A tryptophan on a strand of the target, UPF0225 protein ACH46_04215 from Actinomycetes, is the landmark of this binding site. It forms a hydrophobic patch with several phenylalanines and a leucine, and loops rich in proline and aspartate lie nearby.

The target sequence is: MTDRRCPCGSGERLSACCGRYLAGTGEGKAAPTAEALMRSRFTAFALGDETHLLATWHPDTRPPSCPPDSDTRWLFLTIDDVVDGTPFHATGVVEFTAVYRDDGGRGELHERSRFERIDGRWYYLDGVHAMR

The starting design, a 78-residue minibinder, is: QSKWLTKREREKVKELPPKLQEIMERGSGPKKAYELAKKLSKKELKELLKFVIEYMKNPMKFAPLFRGIERVIEEKSQ

In silico complex, binder last:
């Protein structure tokens, strides 16, 4: 139960990957980069870790809740591009493809996401659909 | 009031006709979005999809809603 492969698709065990960062179901450590944060947020969607999603949402864009959606199964993530987002940057961009399944079959989305680093921690600011 | 929409998102949603507002507020899962979207015309669905893409700056959060709407559009196009 506890040490499956990480849903983010890195190939690492969960405990050695996103599990280090998950606020609800993991250790809650700060993700060191925007990419690591994005991987952890995908994993949070896949595992239903609402605590992590809300804790890592930028205060300016955080919703009151993000209830788990039991009808959507998030399958894996591919990182398509990364701009900045290192420990030496205040902002970062991650472009990714997320694959999911629901009652209507398999779907995928492409997102270009913005991140901001505040007091040493990365936060998800917002994102837009990237064209397929 | 919708639990999943931010204050800013709710303000933008209020610019929609009441019929479309209901879907944005209640359609947080793909099944619910699909059931609500079935009541809309193809024109209304395309307008709503365009609204979501342009103004809801959180694609993963809104993916279930987006998918439910797309599914109905596809069915009405067959």
């Amino acid at each position: 139960m506890t040490d499956r492969r990480c849903p983010c698709g890195s190939g690492e065990r969960l405990s050695a990957c996103c599990g280090r960062y998950l606020a609800g179901t993991g250790e809650g450590k700060a993700a060191p980069t925007a990419e690591a944060l994005m991987r952890s947020r995908f994993t949070a969607f896949a595992l239903g870790d609402e605590t992590h999603l809300l804790a890592t949402w930028h205060p300016d864009t955080r919703p009151p809740s993000c209830p788990p959606d039991s009808d959507t199964r998030w399958l894996f993530l591919t990182i398509d591009d990364v701009v900045d987002g290192t420990p030496f940057h205040a902002t970062g961009v991650v472009e990714f493809t997320a694959v999911y399944r629901d009652d209507g079959g398999r779907g995928e989305l492409h997102e270009r996401s913005r991140f901001e680093r505040i007091d040493g921690r990365w936060y998800y600011l917002d994102g837009v659909h990237a064209m397929r | 009031q919708s639990k999943w929409l931010t204050k800013r998102e709710r303000e933008k949603v209020k610019e929609l006709p009441p019929k479309l507002q209901e879907i944005m507020e209640r359609g947080s899962g793909p099944k619910k979005a699909y059931e609500l979207a079935k009541k809309l015309s193809k024109k209304e669905l395309k307008e709503l999809l365009k609204f979501v893409i342009e103004y809801m700056k959180n694609p993963m959060k809104f993916a279930p809603l987006f998918r439910g709407i797309e599914r109905v559009i596809e069915e009405k196009s067959q």

The structures and binding effects described here are a prediction model's presumably reasonable guesses, and none has been measured. Each mutant is built on, and compared with, the best design so far, called the current lead. All swaps are in the binder.

Pro59Thr is predicted to be very damaging. The proline begins the binder's fifth helix and rests against target Glu111, Gly127, Val128 and His129. Threonine hydrogen-bonds to Glu111 but lets go of Gly127 and Val128, and binder Met60 loses its own backbone hydrogen bond to Glu111. The new polar contacts seem a poor trade for the fit of the ring.

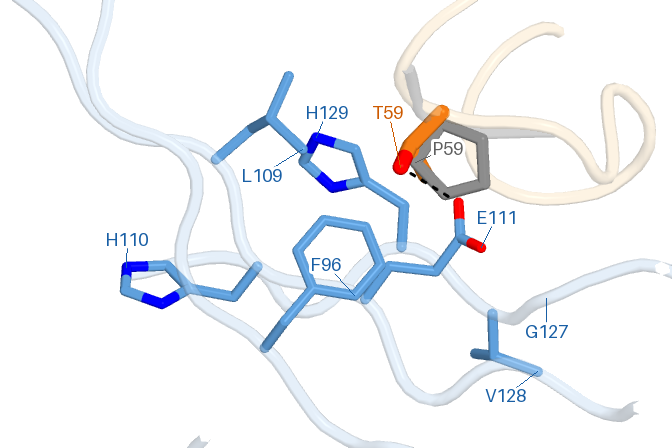
Pro59Thr near target Glu111, Gly127, Val128 and His129, with the old side chain gray, the new one orange and target residues blue. The close-ups each come from a single predicted structure, whose polar contacts are dashed; some don't hold up in repeat predictions, and the text doesn't count them.

With Lys61Asn, predicted binding is weaker. Either residue touches target Trp57 from the fifth helix, but farther along that helix Arg71 loses contact with target Gly104. Lysine's longer chain may cover an aromatic ring better, and it generally suits a helix better than asparagine does.

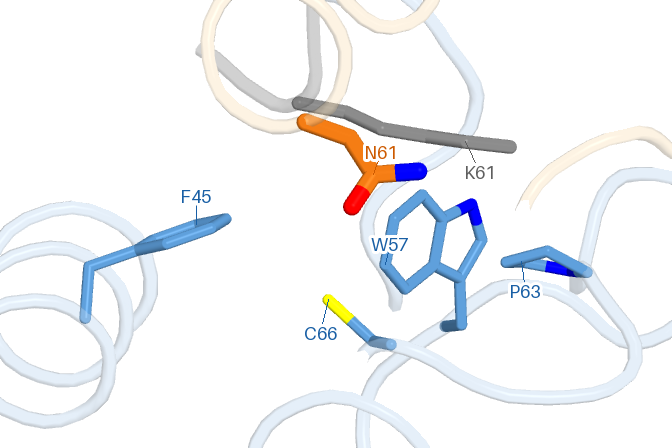
Lys61Asn beside target Phe45, Trp57, Pro63 and Cys66.

Predicted affinity falls sharply with Pro59Asn. The mutant cannot be placed reliably on the target, so its contacts are unknown. As with threonine, a polar side chain probably fails to replace a rigid ring lying against the target's strands.

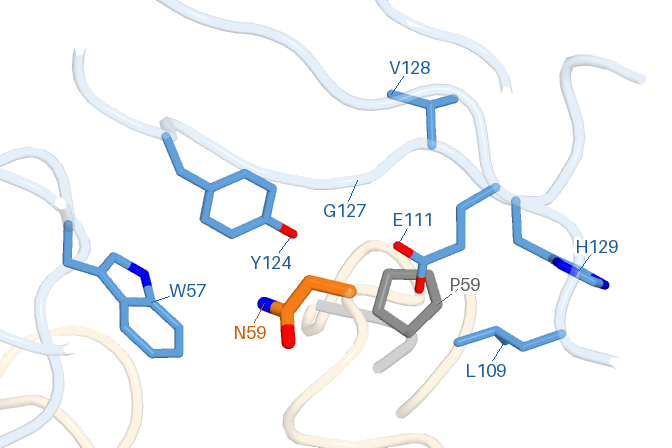
Pro59Asn among target Leu109, Glu111, Tyr124 and His129.

Leu5Ile+Lys57Tyr is computed to be highly unfavorable. Both positions lie in binder loops: in the current lead, Leu5 only grazes target Pro64, while Lys57 shares a backbone hydrogen bond with target Gly127. The mutant has no dependable bound arrangement, and the blame cannot be divided between the swaps.

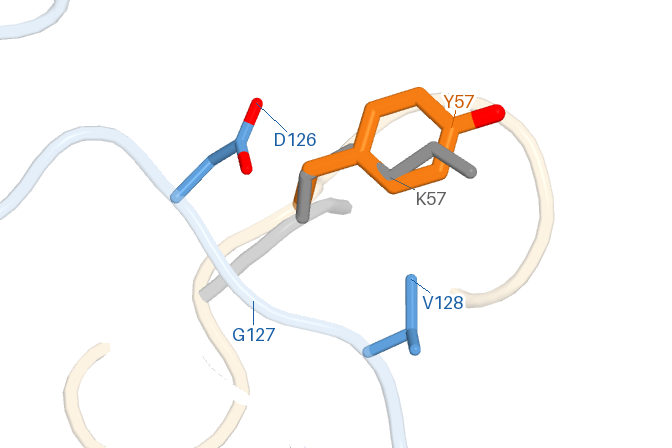
Lys57Tyr next to target Asp126, Gly127 and Val128.

Thr6Met is predicted to impair binding. Threonine, in the loop at the binder's N-terminus, leans on target Pro63, whereas methionine meets target Thr61. Binder Lys3 also loses its backbone pairing with target Ser65, suggesting that the longer side chain shifts the loop.

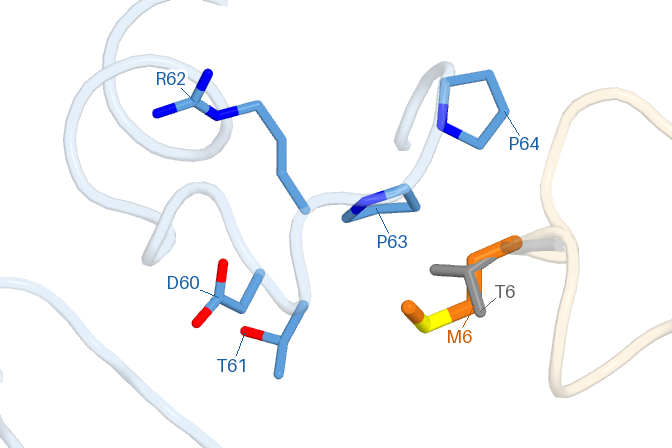
Thr6Met along the target stretch from Asp60 to Pro64.

Arg67Lys keeps the positive charge, yet predicted affinity falls. From the fifth helix, arginine lies against target Tyr100, forms a salt bridge with Asp102 and hydrogen-bonds to the backbone of Gly104. Lysine still touches Tyr100 and Asp102 but makes neither polar interaction. Arginine's broad, flat guanidinium group can apparently serve several partners in a way that a single amine cannot.

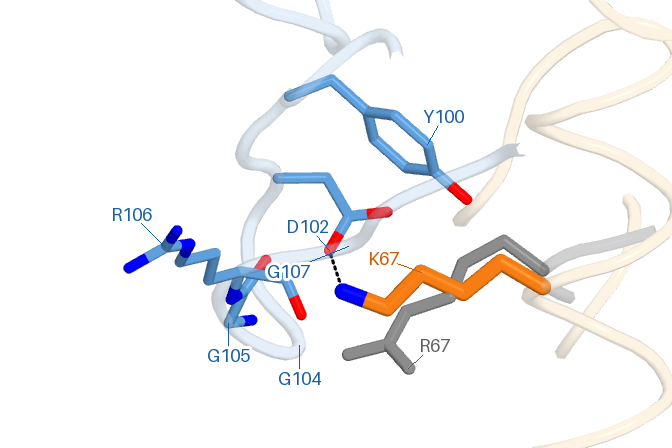
Arg67Lys with target Tyr100, Asp102 and Gly104.

Met60Phe makes predicted binding much weaker. Methionine reaches from the fifth helix into the hydrophobic patch of target Phe42, Phe45, Trp74, Phe96 and Leu109. No trustworthy placement emerges with phenylalanine. Hydrophobicity alone seems insufficient, perhaps because a flexible chain can fit where a rigid ring cannot.

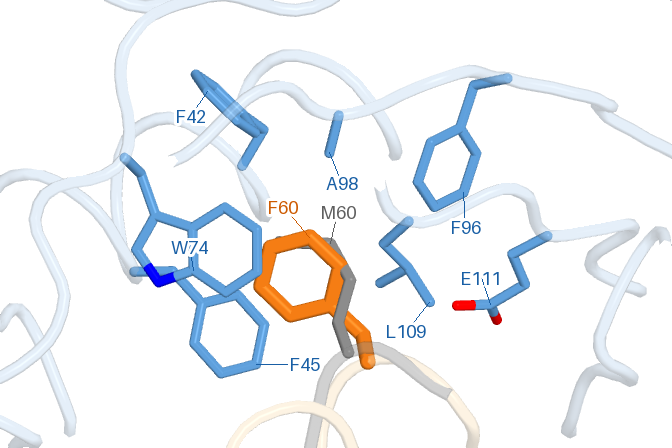
Met60Phe amid target Phe42, Phe45, Trp74, Phe96 and Leu109.

Ile53Thr is predicted to be tolerated, with no clear change. Both side chains, on the fourth helix, merely brush target His129, which may be why the choice matters little. Binder Arg67 loses its hydrogen bond to target Gly104 without evident cost. The swap is not kept.

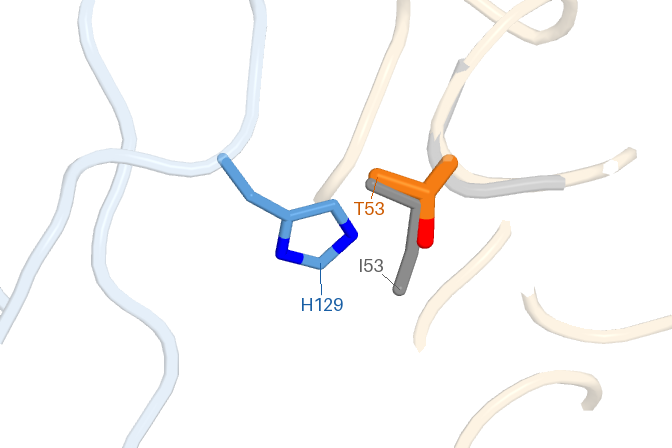
Ile53Thr opposite target His129.

Asn58Val is predicted to impair binding severely. In the loop before the fifth helix, asparagine contacts target Trp57 and Tyr124 and hydrogen-bonds to the latter. Valine's side chain cannot make that bond, and its branching may distort the loop, although the modelled complex is too uncertain to confirm either idea.

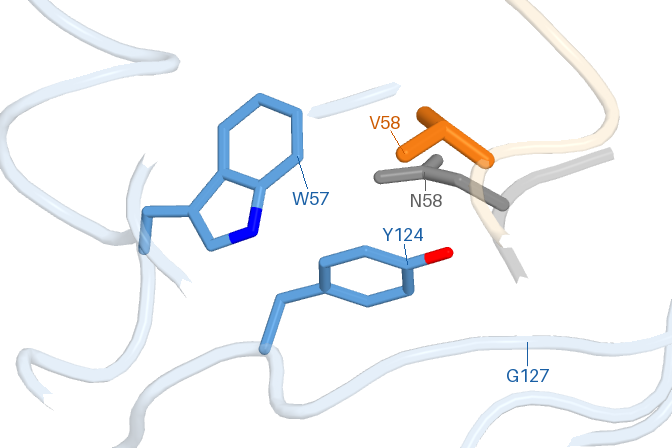
Asn58Val near target Trp57, Tyr124 and Gly127.

Pro59Ala is computed to be unfavorable, though less so than threonine or asparagine here. Alanine touches target Leu109 and Glu111 but gives up Gly127, Val128 and His129. Its backbone now hydrogen-bonds to Glu111, while that of binder Met60 no longer does. Proline has no backbone NH, so replacing it may introduce a competing donor as well as remove packing surface.

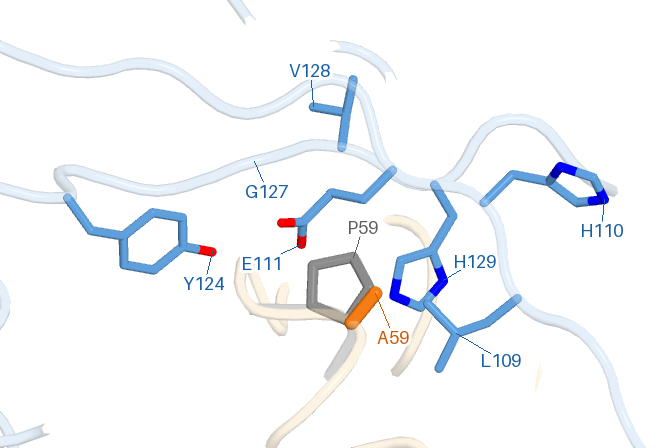
Pro59Ala with target Leu109, Glu111, Gly127, Val128 and His129.

For Asn58Ile+Met60Glu, predicted affinity drops steeply. The binder's position on the target is unresolved. One swap removes the side chain that bonds to target Tyr124, and the other presents a charge to the hydrophobic patch; either or both could be responsible.

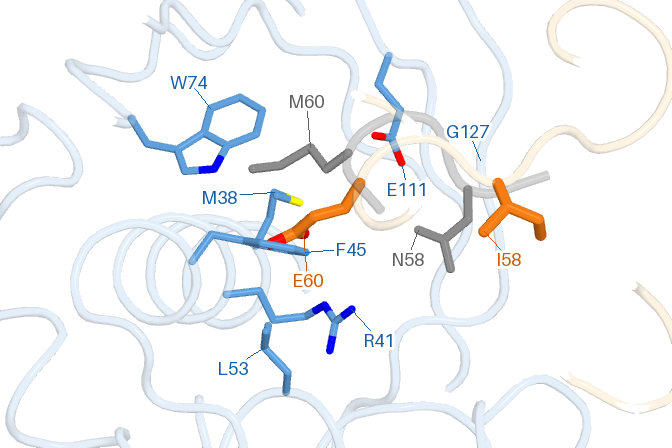
Asn58Ile+Met60Glu laid onto the earlier design's pose, with target Met38, Arg41, Phe45, Trp74 and Glu111.

Pro64Gly is predicted to be advantageous, and this mutant replaces the starting design as the current lead. Proline sits against target Asp69, while glycine hardly reaches it, so contacts do not explain the gain. Unlike binder Pro59, this proline lies past the first turn of the fifth helix, where its ring may strain the backbone.

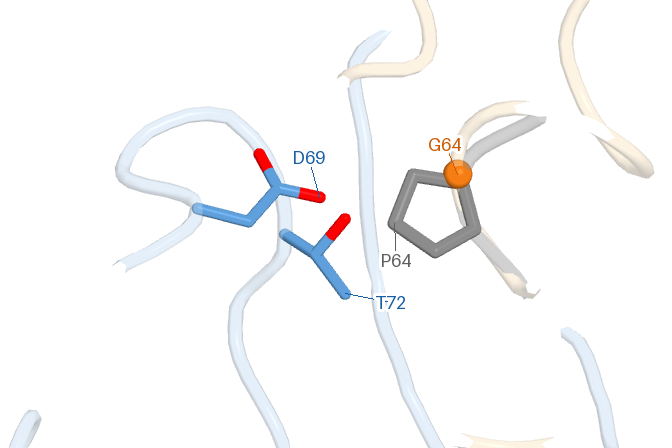
Pro64Gly beside target Asp69 and Thr72.

Predicted binding is weaker with Thr6Trp. Tryptophan spreads over target Asp60, Thr61, Pro63 and Pro64, where threonine meets only Pro63, and binder Asn58 regains a contact with target Trp57. As with methionine, however, the backbone pairing of binder Lys3 with target Ser65 is lost. Extra surface does not appear to compensate for disturbing this loop.

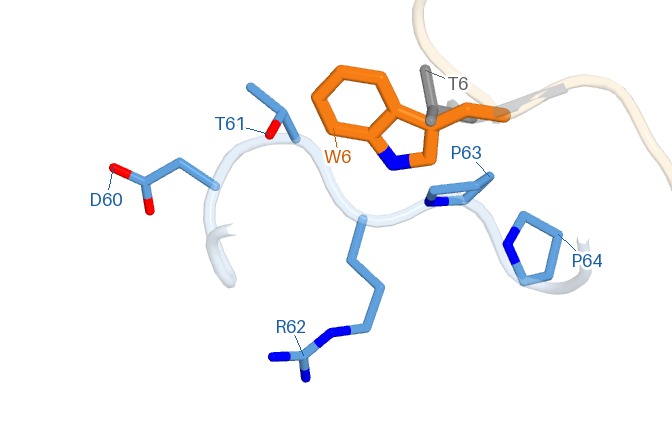
Thr6Trp with target Asp60, Thr61, Arg62, Pro63 and Pro64.

Met60Arg is predicted to be severely damaging. The mutant yields no credible bound structure. Arginine is long and flexible like methionine, but burying its charge among the target's aromatic rings would probably be costly.

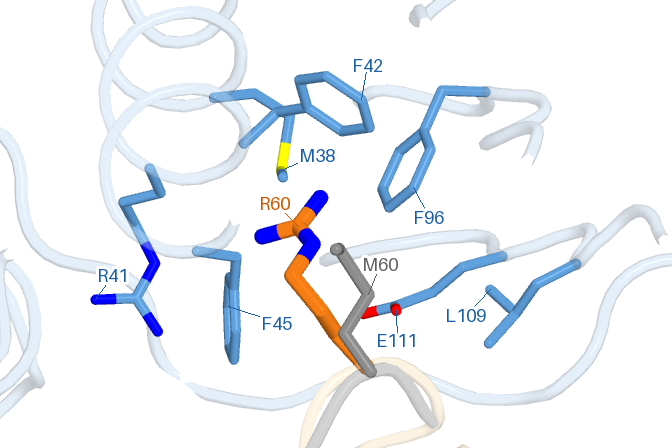
Met60Arg laid onto the earlier design's pose, with target Phe42, Phe45, Phe96 and Leu109.

Thr6Asn is predicted to improve binding and joins Pro64Gly in the current lead. Asparagine retains the contact with target Pro63, adds one with Thr61 and hydrogen-bonds to that residue's backbone. A compact polar side chain seems able to use this target loop's exposed backbone without the disturbance that accompanies methionine or tryptophan.

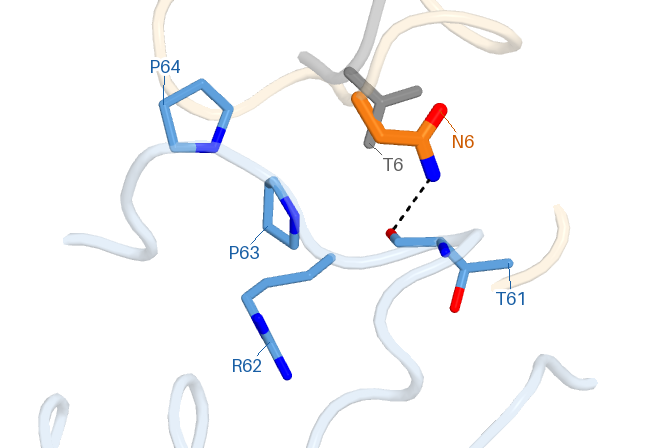
Thr6Asn along the target loop from Thr61 to Pro64.

Gly64Lys is computed to be neutral, so glycine stays. Lysine reaches target Asp69 and Asp71, forming a salt bridge with the latter. Binder Phe66 gains contact with target His129, and binder Arg71 pairs with target Asp103. In exchange, binder Pro30 leaves target Asp71 and binder Asn58 loses a backbone hydrogen bond to target Gly127. That such different residues fare alike suggests the earlier gain comes from removing proline.

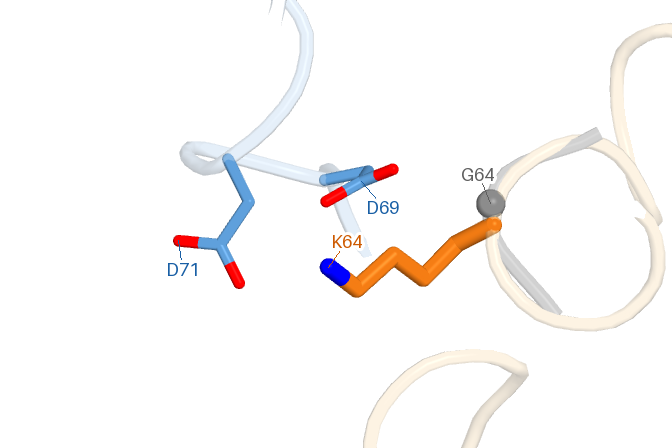
Gly64Lys near target Asp69 and Asp71.

With Pro59Arg, predicted binding is far weaker. Arginine keeps target Glu111 and Gly127 but loses Leu109, Val128 and His129. The preceding binder loop also suffers: Lys57 parts from target Asp126 and Gly127, and Asn58 loses its hydrogen bond to target Tyr124. New contacts from binder Lys61 to target Cys66 and binder Ala63 to target Tyr100 suggest that the bulky residue nudges the helix out of place.

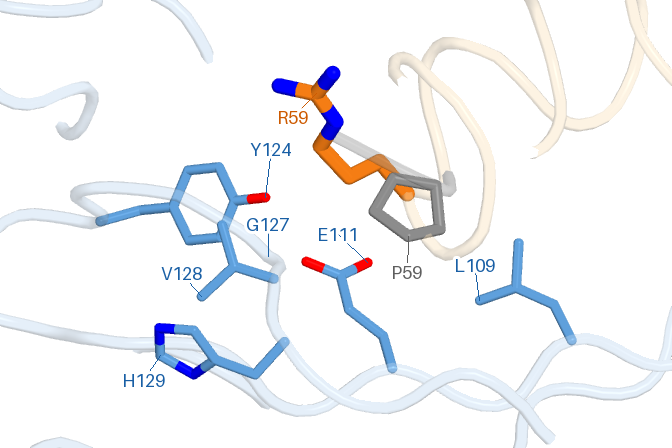
Pro59Arg among target Leu109, Glu111, Tyr124, Gly127, Val128 and His129.

Asn6Gly+Gly29Ile is computed to be strongly unfavorable. Glycine forfeits the hydrogen bond to target Thr61 and only skims Pro63 and Pro64. At loop position 29, a faint contact with target Asp69 gives way to no consistent contact at all. Binder Lys31 also loses a salt bridge with target Asp71, and binder Asn58 separates from target Tyr124. Neither swap is tested alone, so their shares are unknown.

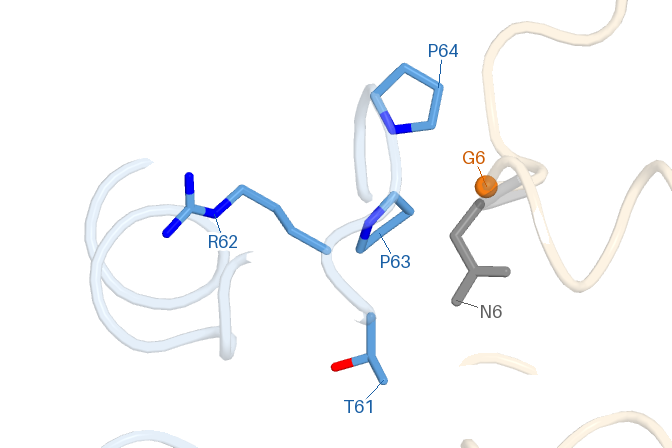
Asn6Gly beside target Thr61, Arg62, Pro63 and Pro64.

Predicted affinity rises with Ser28Lys+Pro30Leu, and both swaps enter the current lead. The loop serine scarcely meets target Asp69, whereas lysine lies against target Pro67 and hydrogen-bonds to its backbone. In the third helix, position 30 trades target Asp71 for Asp102. Binder Lys31 exchanges its salt bridge with target Asp71 for a backbone hydrogen bond, binder Lys61 reaches target Cys66, and binder Arg71 gains a salt bridge with target Asp103. A broader hold on the target's loops may explain the gain, which belongs to the pair jointly.

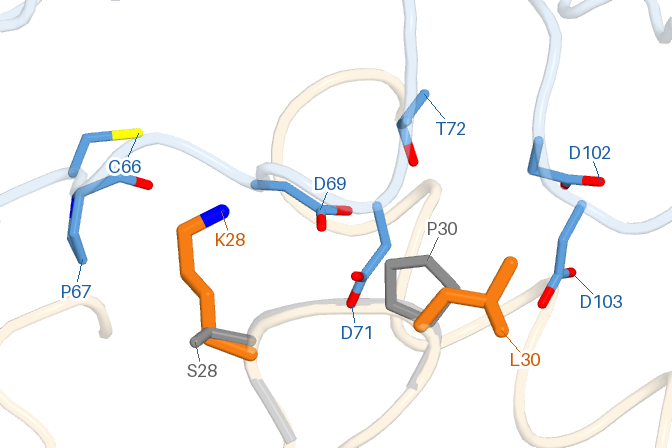
Ser28Lys+Pro30Leu with target Cys66, Pro67, Asp69, Asp71, Asp102 and Asp103.

The best design overall is Thr6Asn+Ser28Lys+Pro30Leu+Pro64Gly. Its predicted binding is much stronger than that of the starting design, and its interface is modelled with confidence.

Its sequence is: QSKWLNKREREKVKELPPKLQEIMERGKGLKKAYELAKKLSKKELKELLKFVIEYMKNPMKFAGLFRGIERVIEEKSQ

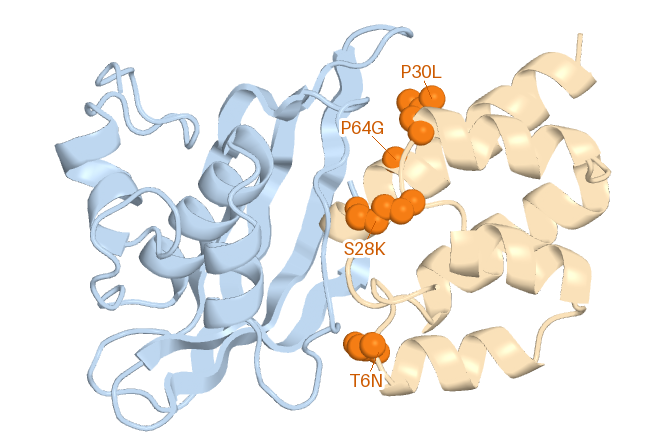
The whole final complex, with the target pale blue, the binder pale orange and side chains that differ from the start as orange spheres.

For this target, the predictions favor an interface centered on binder positions 58 to 60: asparagine to hydrogen-bond with target Tyr124, proline to start the helix against target Glu111 and Gly127 to His129, and flexible, nonpolar methionine to fill the patch around target Trp74. Every tested change to these residues is predicted to be damaging. Farther along the helix, lysine is preferred to asparagine at 61, and arginine to lysine at 67, facing target Tyr100 and Asp102.

Around that center, the predictions favor a compact hydrogen-bonding asparagine at binder position 6, lysine at 28 together with leucine at 30, and glycine or lysine in place of proline at 64. They argue against bulky residues at 6, an aromatic ring or a charge at 60, and new contacts that come at the expense of the fit around binder Pro59.